Mutating a nanobody against ribonuclease VapC

The target, ribonuclease VapC from Omnitrophica bacterium: MIVLDTHVLIWLALIPGNLSKTASARISEESLAISAIAFLEIGHLLRKGRLKISATLTEFVNSLIETYEIEVIPLTPEIVEISIALLPEVNADPADRIIAASAIYLNAPLVTKDKNLRKAKIVSTVW

The starting nanobody: QVQLVESGGGLVQPGRSLRLSCAASGYAVSELNMAWYRQAPGKQRELVASILFIGRTKYADSVKGRFTISRDNGKNTVYLQMNSLKPEDTAVYYCNVGFNDYWGQGTQVTVSS

In silico complex, binder last:
Amino acid sequence: MIVLDTHVLIWLALIPGNLSKTASARISEESLAISAIAFLEIGHLLRKGRLKISATLTEFVNSLIETYEIEVIPLTPEIVEISIALLPEVNADPADRIIAASAIYLNAPLVTKDKNLRKAKIVSTVW
Amino acid sequence: QVQLVESGGGLVQPGRSLRLSCAASGYAVSELNMAWYRQAPGKQRELVASILFIGRTKYADSVKGRFTISRDNGKNTVYLQMNSLKPEDTAVYYCNVGFNDYWGQGTQVTVSS
Repeated sequence: MIVLDTHVLIWLALIPGNLSKTASARISEESLAISAIAFLEIGHLLRKGRLKISATLTEFVNSLIETYEIEVIPLTPEIVEISIALLPEVNADPADRIIAASAIYLNAPLVTKDKNLRKAKIVSTVW
Repeated sequence: QVQLVESGGGLVQPGRSLRLSCAASGYAVSELNMAWYRQAPGKQRELVASILFIGRTKYADSVKGRFTISRDNGKNTVYLQMNSLKPEDTAVYYCNVGFNDYWGQGTQVTVSS
């Protein structure tokens, strides 16, 4: 099992060629998971106009989850507790911390391009 | 900008085969999620088959075992091999870049005596 961050999920759908060779290989070999908080992040990107799609948020996300057989990880008290414990070492916005905490909770690698998470060594990362 | 051109449709008898082609330009098919949809008169467009960026294929239940999606990266083309055709397969078939609003013009497939 591997956990995808929000940008990796978006690239997988829209611009899969932007994924690194290592990330692409792991995505093809492993079962995929995402945090439910990624839906909030996608919604925010759509509202700001930084992401443009022809479908609704619901249509896009549901189609992507079904197509790639992605497991959705809920926001749980245990994951929130881990995300708080990442401060101050992982000084990212709450959504990024929750995504990292979800990977830690599952004992699974996080697929991310984020250099700070890759350097922090508190979560196993793939890029 | 991706452009998609479908071809290979026609009139065939039940039980026969057709091969549809989707020639892409503007982007490599190996770097895209590609799909075939179909739309019969008076019905909603439905997914028939997809070939994902990672190479995984998926099929609608109604076509499993009869239809095969594939791609030829050298020709930048996606194929739909349609075997054991039934009258229910009669539709306009469209090529699509998955999760994107890029569609071909469609090619008519008619299965009739």

The site is mostly helical, taking in target residues from Leu12 to Ser28 and from Phe60 to Tyr68, with Ser54 and Glu69 in loops. The nanobody meets it with all three binding loops, CDR1, CDR2 and CDR3. Numbering runs sequentially along each chain. Every structure and every change in binding described here is computed, and none has been checked by experiment. Each step mutates the running best, initially the starting nanobody, and is carried forward only if it improves the prediction.

What does Ile54Leu/Phe99Tyr/Asn100Arg do? It is predicted to weaken binding greatly. Beforehand, Ile54 rests on target Ser28 and Tyr68, Phe99 lies against target Ala13, Ser63, Leu64 and Thr67, and Asn100 grazes target Ala13 and Leu14. The mutant cannot be placed reliably, and no single mutation can be blamed.

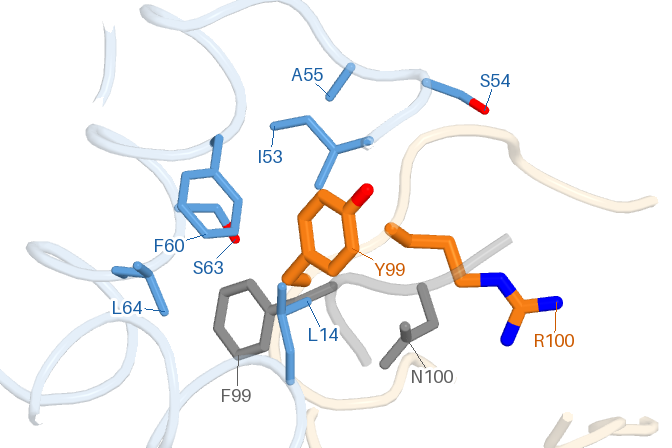
Phe99Tyr and Asn100Arg near target Leu14, Phe60 and Leu64, with old side chains gray, new ones orange and target residues blue. Here and below, any dashes link polar atoms that lie close in one sampled model; the text counts only contacts that most of the models share.

How does Arg56Gly in CDR2 fare? It comes out far behind in the prediction. Arg56 forms a salt bridge with target Glu69, which glycine cannot make. Losing that charge, perhaps along with loosening the loop, may be why no convincing complex emerges.

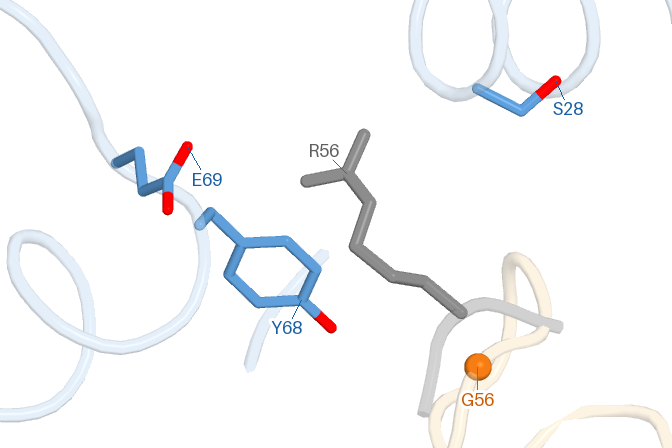
Arg56Gly near target Ser28, Tyr68 and Glu69.

What about Leu52Tyr, in the same loop? This is a much poorer predicted binder. Leu52 sits against target Thr67 and Tyr68, where there may be too little room for an aromatic ring, although the mutant's placement is too uncertain to show it.

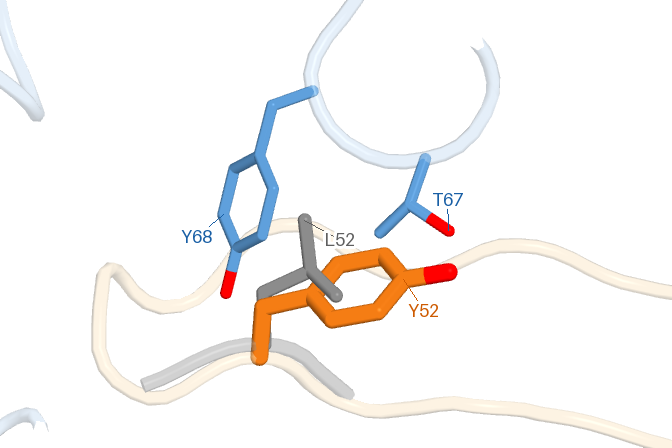
Leu52Tyr beside target Thr67 and Tyr68.

And Leu52Val? It is predicted to be harmless but no help, so leucine stays. Valine keeps the contact with target Tyr68 and gives up Thr67. The position seems to accept a smaller aliphatic side chain much more readily than a large ring.

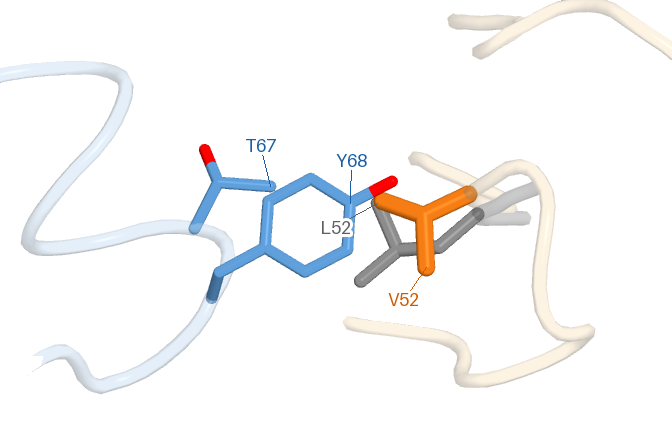
Leu52Val beside target Thr67 and Tyr68.

What follows from Glu31Trp in CDR1? Predicted binding weakens sharply. Glu31 only brushes target Pro16 and Gly17, and the mutant has no dependable fit. With so little contact to lose, the bulk of tryptophan or the loss of charge is the likelier cause.

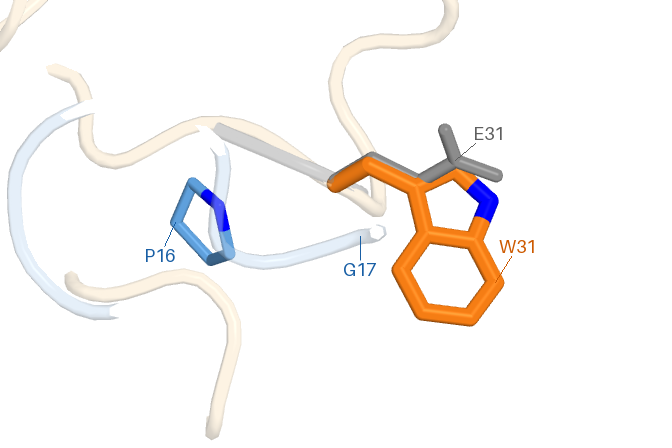
Glu31Trp, laid onto the earlier design's pose, near target Pro16 and Gly17.

How does Tyr27Asp/Phe53Tyr/Phe99Leu compare? It is predicted to be very harmful. In the running best, Tyr27 hardly reaches target Ile15, Phe53 leans on target Pro16 and Ser24, and Phe99 covers the patch around target Leu64. The new contacts are uncertain, and the three effects cannot be separated.

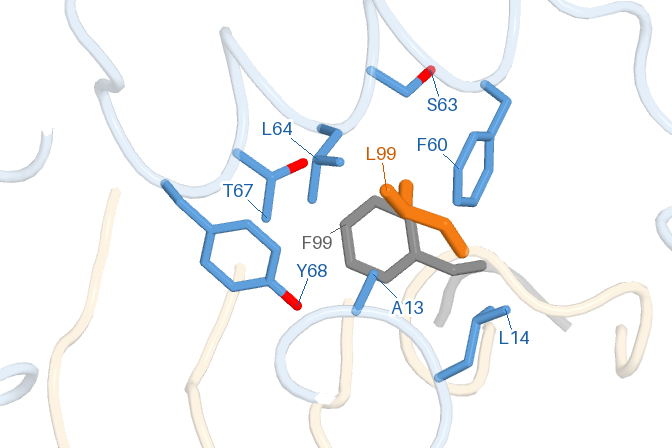
Phe99Leu among target Ala13, Phe60, Leu64 and Thr67.

What is the effect of Ile54Ala in CDR2? It comes out behind in the prediction. Isoleucine contacts target Ser28 and Tyr68, whereas alanine only skims Ser28. Nanobody Phe53 picks up target Leu12, but nanobody Asn33 loses its packing against Tyr68. A methyl group appears too small to fill this space.

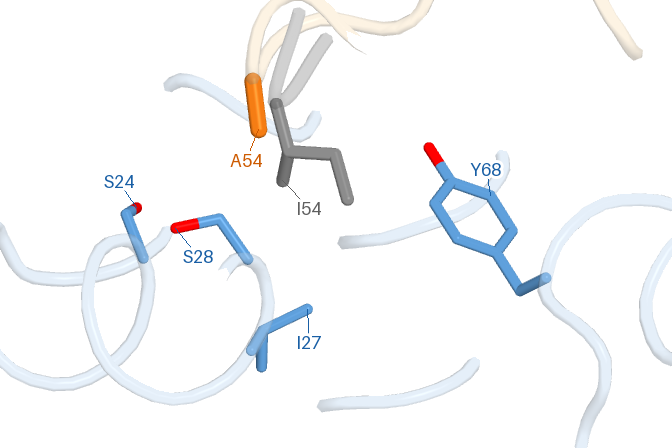
Ile54Ala near target Ile27, Ser28 and Tyr68.

What happens with Phe99Arg in CDR3? It gives a far poorer predicted binder, with no clear position on the target. The phenyl ring lies on an uncharged patch that includes target Ala13 and Leu64. Burying a charge there would probably cost favorable interactions with water and return little.

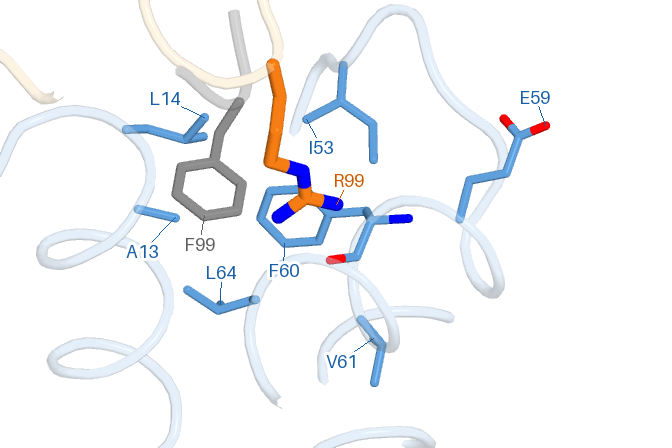
Phe99Arg, laid onto the earlier design's pose, near target Ala13, Phe60 and Leu64.

Where does Asn33Tyr in CDR1 lead? It is predicted to weaken binding severely. Asn33 hydrogen-bonds to the backbone of target Leu12 and Ala13, and both bonds to and rests against target Tyr68. No trustworthy complex is found for tyrosine, which is unlikely to reproduce the geometry of that compact amide.

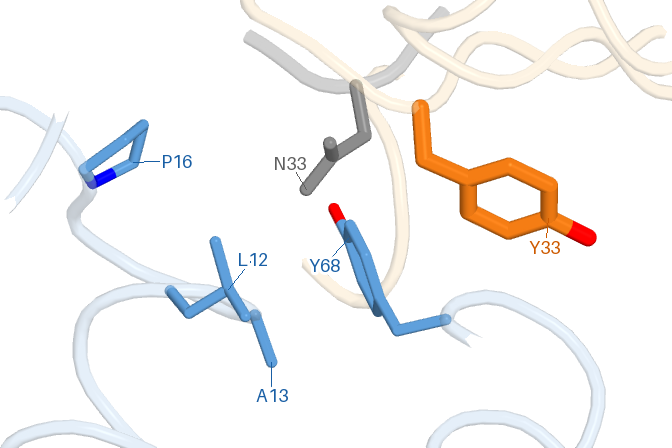
Asn33Tyr beside target Leu12, Ala13 and Tyr68.

What does Glu31Asp do? It is predicted to strengthen binding and becomes the running best. Where glutamate makes only glancing contact, aspartate settles against target Gly17, and their backbones share a hydrogen bond. The charge is unchanged, so the shorter side chain may simply let the loop approach more closely.

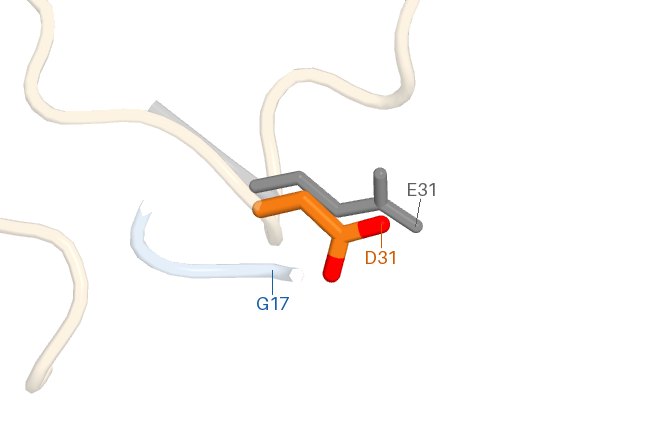
Glu31Asp beside target Gly17.

How does Phe99Met fare? It falls far behind in the prediction and cannot be positioned with confidence. Phe99 now touches target Phe60 as well as Ala13, Ser63, Leu64 and Thr67. Methionine is also hydrophobic, which suggests that the flat, rigid shape of the ring matters too.

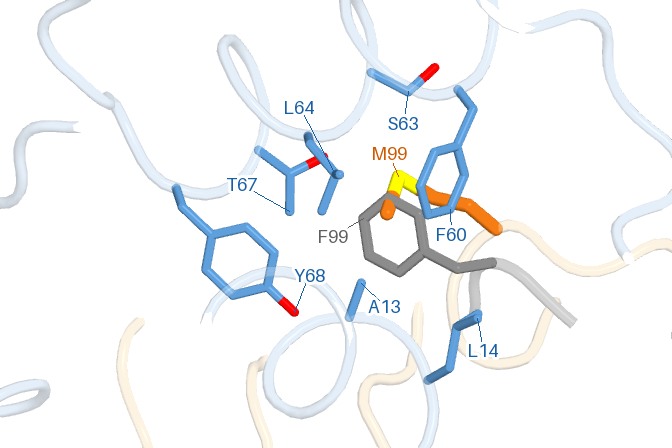
Phe99Met among target Ala13, Phe60, Leu64 and Thr67.

What about Phe53Trp in CDR2? It is predicted to be harmful. Tryptophan keeps target Pro16, reaches Leu12 and Tyr68, and trades packing for a hydrogen bond at Ser24. Nanobody Phe99 also gains target Tyr68, but Asn33 and Ile54 stop packing against it, and Arg56 loses its salt bridge to target Glu69. The larger ring seems to gain contacts at its neighbors' expense.

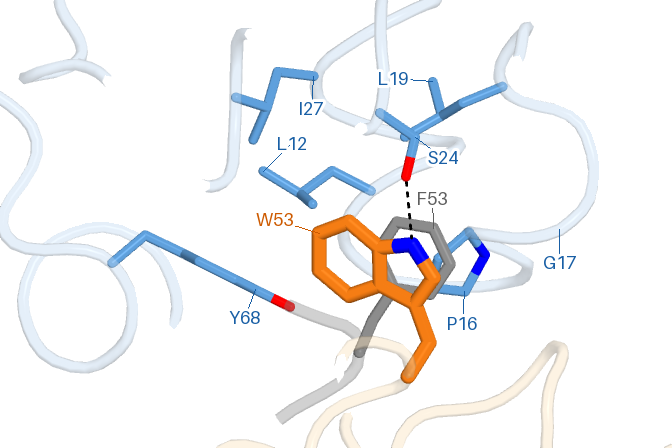
Phe53Trp among target Leu12, Pro16, Ser24 and Tyr68.

What comes of Asp31Ser/Phe53Tyr/Phe99Tyr? The result is a much poorer predicted binder. It alters the residue against target Gly17 and adds a hydroxyl to the rings on target Pro16 and Leu64. A hydroxyl may suit the largely nonpolar Leu64 patch poorly, but without a reliable structure or a lone Phe99Tyr variant, that remains a guess.

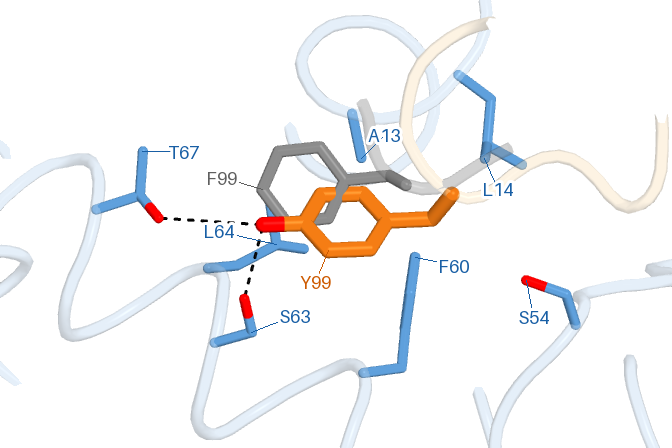
Phe99Tyr near target Ala13, Phe60, Ser63 and Leu64.

And Asp31Tyr/Leu32Met/Ile54Trp? Predicted binding is far weaker, with no settled arrangement of the two proteins. Large rings replace Asp31, at target Gly17, and Ile54, at target Ser28 and Tyr68, while the original Leu32 scarcely meets target Pro16. Crowding is plausible, though its source is unclear.

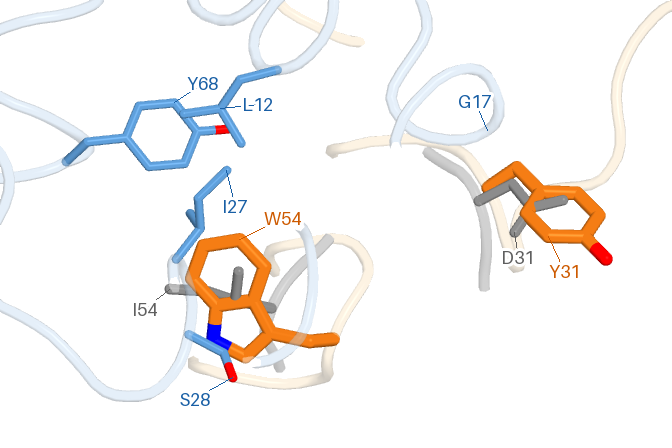
Ile54Trp and Asp31Tyr near target Gly17, Ser28 and Tyr68.

How does Asp31Glu/Arg56Met/Phe99Tyr compare? It comes out far behind in the prediction. It undoes the earlier mutation beside target Gly17, removes the charge facing target Glu69, and alters the ring on target Leu64. Any of these could contribute, and the modelled complex is too doubtful to decide among them.

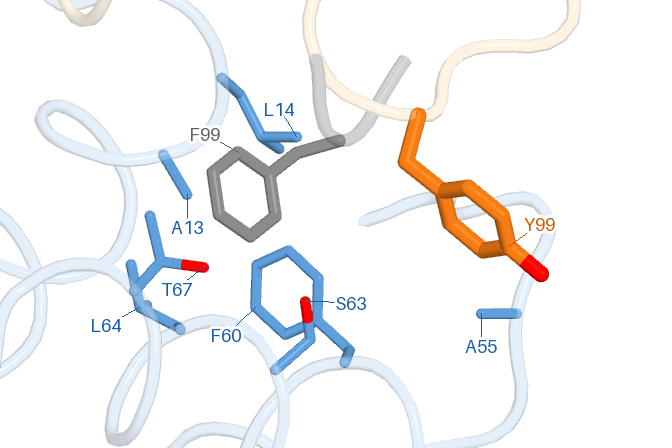
Phe99Tyr, laid onto the earlier design's pose, near target Phe60, Leu64 and Thr67.

What is the effect of Gly98Ile in CDR3? It is predicted to be helpful and joins Asp31 in the running best. Glycine just grazes target Ala13, and isoleucine has no lasting target contact. Elsewhere, nanobody Lys58 gains a salt bridge to target Glu69 and Phe99 reaches target Tyr68, while Asp31 loses its backbone bond to target Gly17. The benefit looks indirect, perhaps because replacing flexible glycine steadies the loop that carries Phe99.

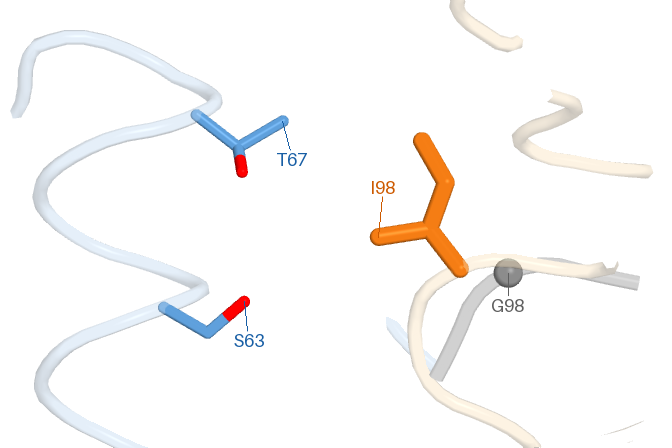
Gly98Ile with target Ser63 and Thr67.

What does Phe53Tyr do alone? Predicted binding is about unchanged, so the running best stands. Tyrosine retains target Pro16 and Ser24, adds Leu19, and hydrogen-bonds to Ser24 and the Pro16 backbone. These bonds may only repay the cost of taking the hydroxyl out of water.

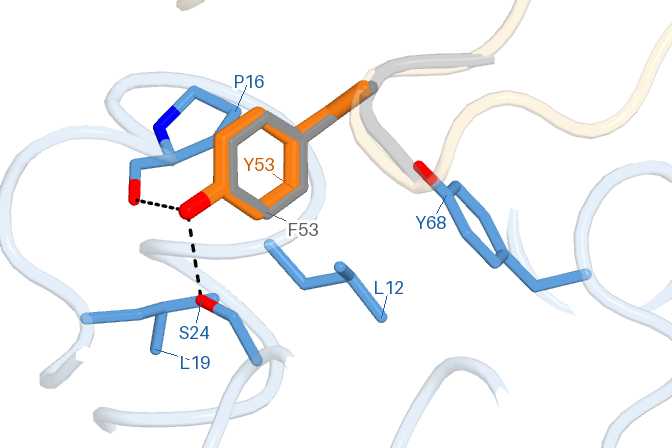
Phe53Tyr among target Pro16, Leu19 and Ser24.

What happens with Leu32Gly/Phe53Tyr/Arg56Lys? It comes out ahead in the prediction, and all three mutations are carried forward. Tyr53 makes the same contacts as in the previous step, Lys56 preserves the salt bridge to target Glu69, and residue 32 has no persistent target contact before or after. Since Phe53Tyr alone is neutral, the gain probably needs one or both of the others, but the contacts do not explain it.

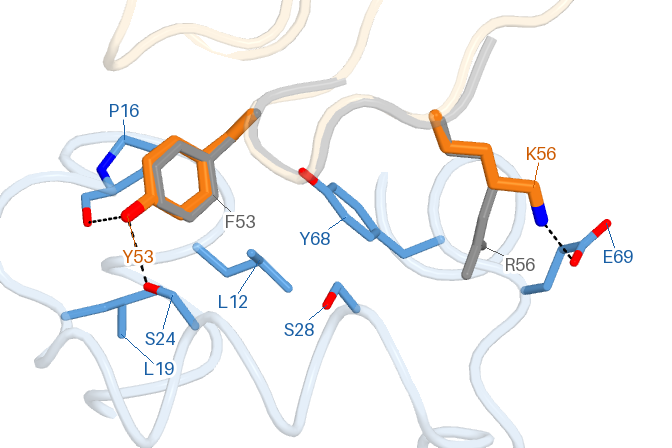
Phe53Tyr and Arg56Lys near target Pro16, Leu19, Ser24 and Glu69.

How does Phe99Arg fare in this background? It is again predicted to be very harmful, leaving no credible complex. Here Phe99 contacts target Ala13, Phe60, Ser63, Leu64, Thr67 and Tyr68, a surface that still appears unsuited to a charged side chain.

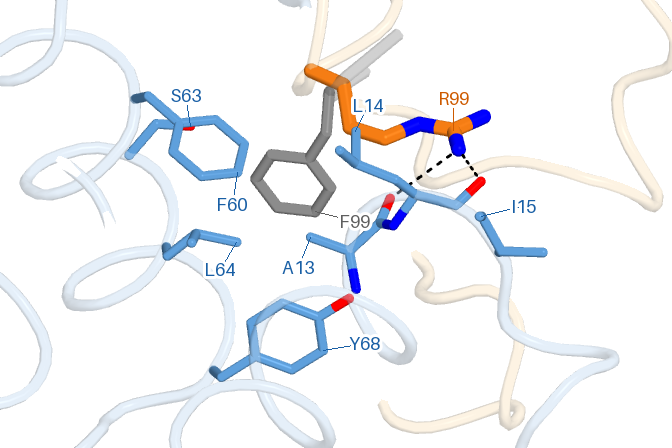
Phe99Arg among target Ala13, Phe60, Leu64 and Tyr68.

The overall best carries Glu31Asp/Leu32Gly/Phe53Tyr/Arg56Lys/Gly98Ile. It is a far better predicted binder than the starting nanobody, and its interface is modelled with confidence.

Its sequence: QVQLVESGGGLVQPGRSLRLSCAASGYAVSDGNMAWYRQAPGKQRELVASILYIGKTKYADSVKGRFTISRDNGKNTVYLQMNSLKPEDTAVYYCNVIFNDYWGQGTQVTVSS

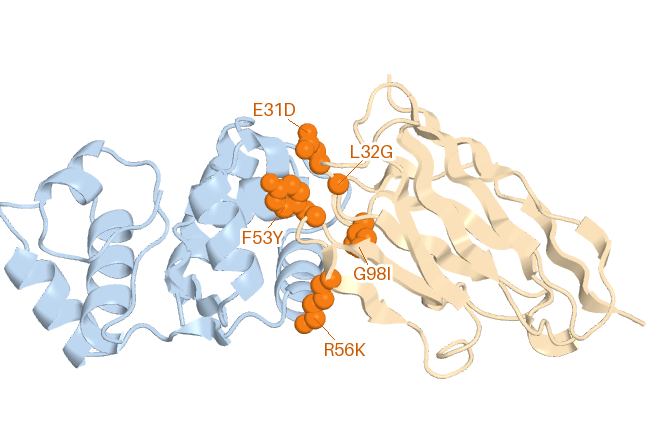
The whole final complex, with the target pale blue, the nanobody pale orange and the side chains that differ from the start as orange spheres.

Against this target, the predictions favor phenylalanine at nanobody position 99, on the patch around target Leu64, and asparagine at 33, bonded to target Tyr68 and the backbone of Leu12 and Ala13. Around target Tyr68 they favor aliphatic side chains, leucine or valine at nanobody position 52 and isoleucine at 54. Position 53 takes phenylalanine or tyrosine against target Pro16 and Ser24, and 56 appears to need a positive charge for target Glu69. Nanobody Asn100 and Asp101 complete the modelled interface with hydrogen bonds to the target's Leu14 backbone and Ser54, respectively.

The predictions also favor a short aspartate at 31 and isoleucine at 98, although the latter holds no contact of its own. They disfavor large rings at 31, 33 and 52, tryptophan at 53, alanine at 54, glycine at 56, and arginine or methionine at 99. Tyrosine and leucine at 99 are suspect too, but appear only alongside other mutations.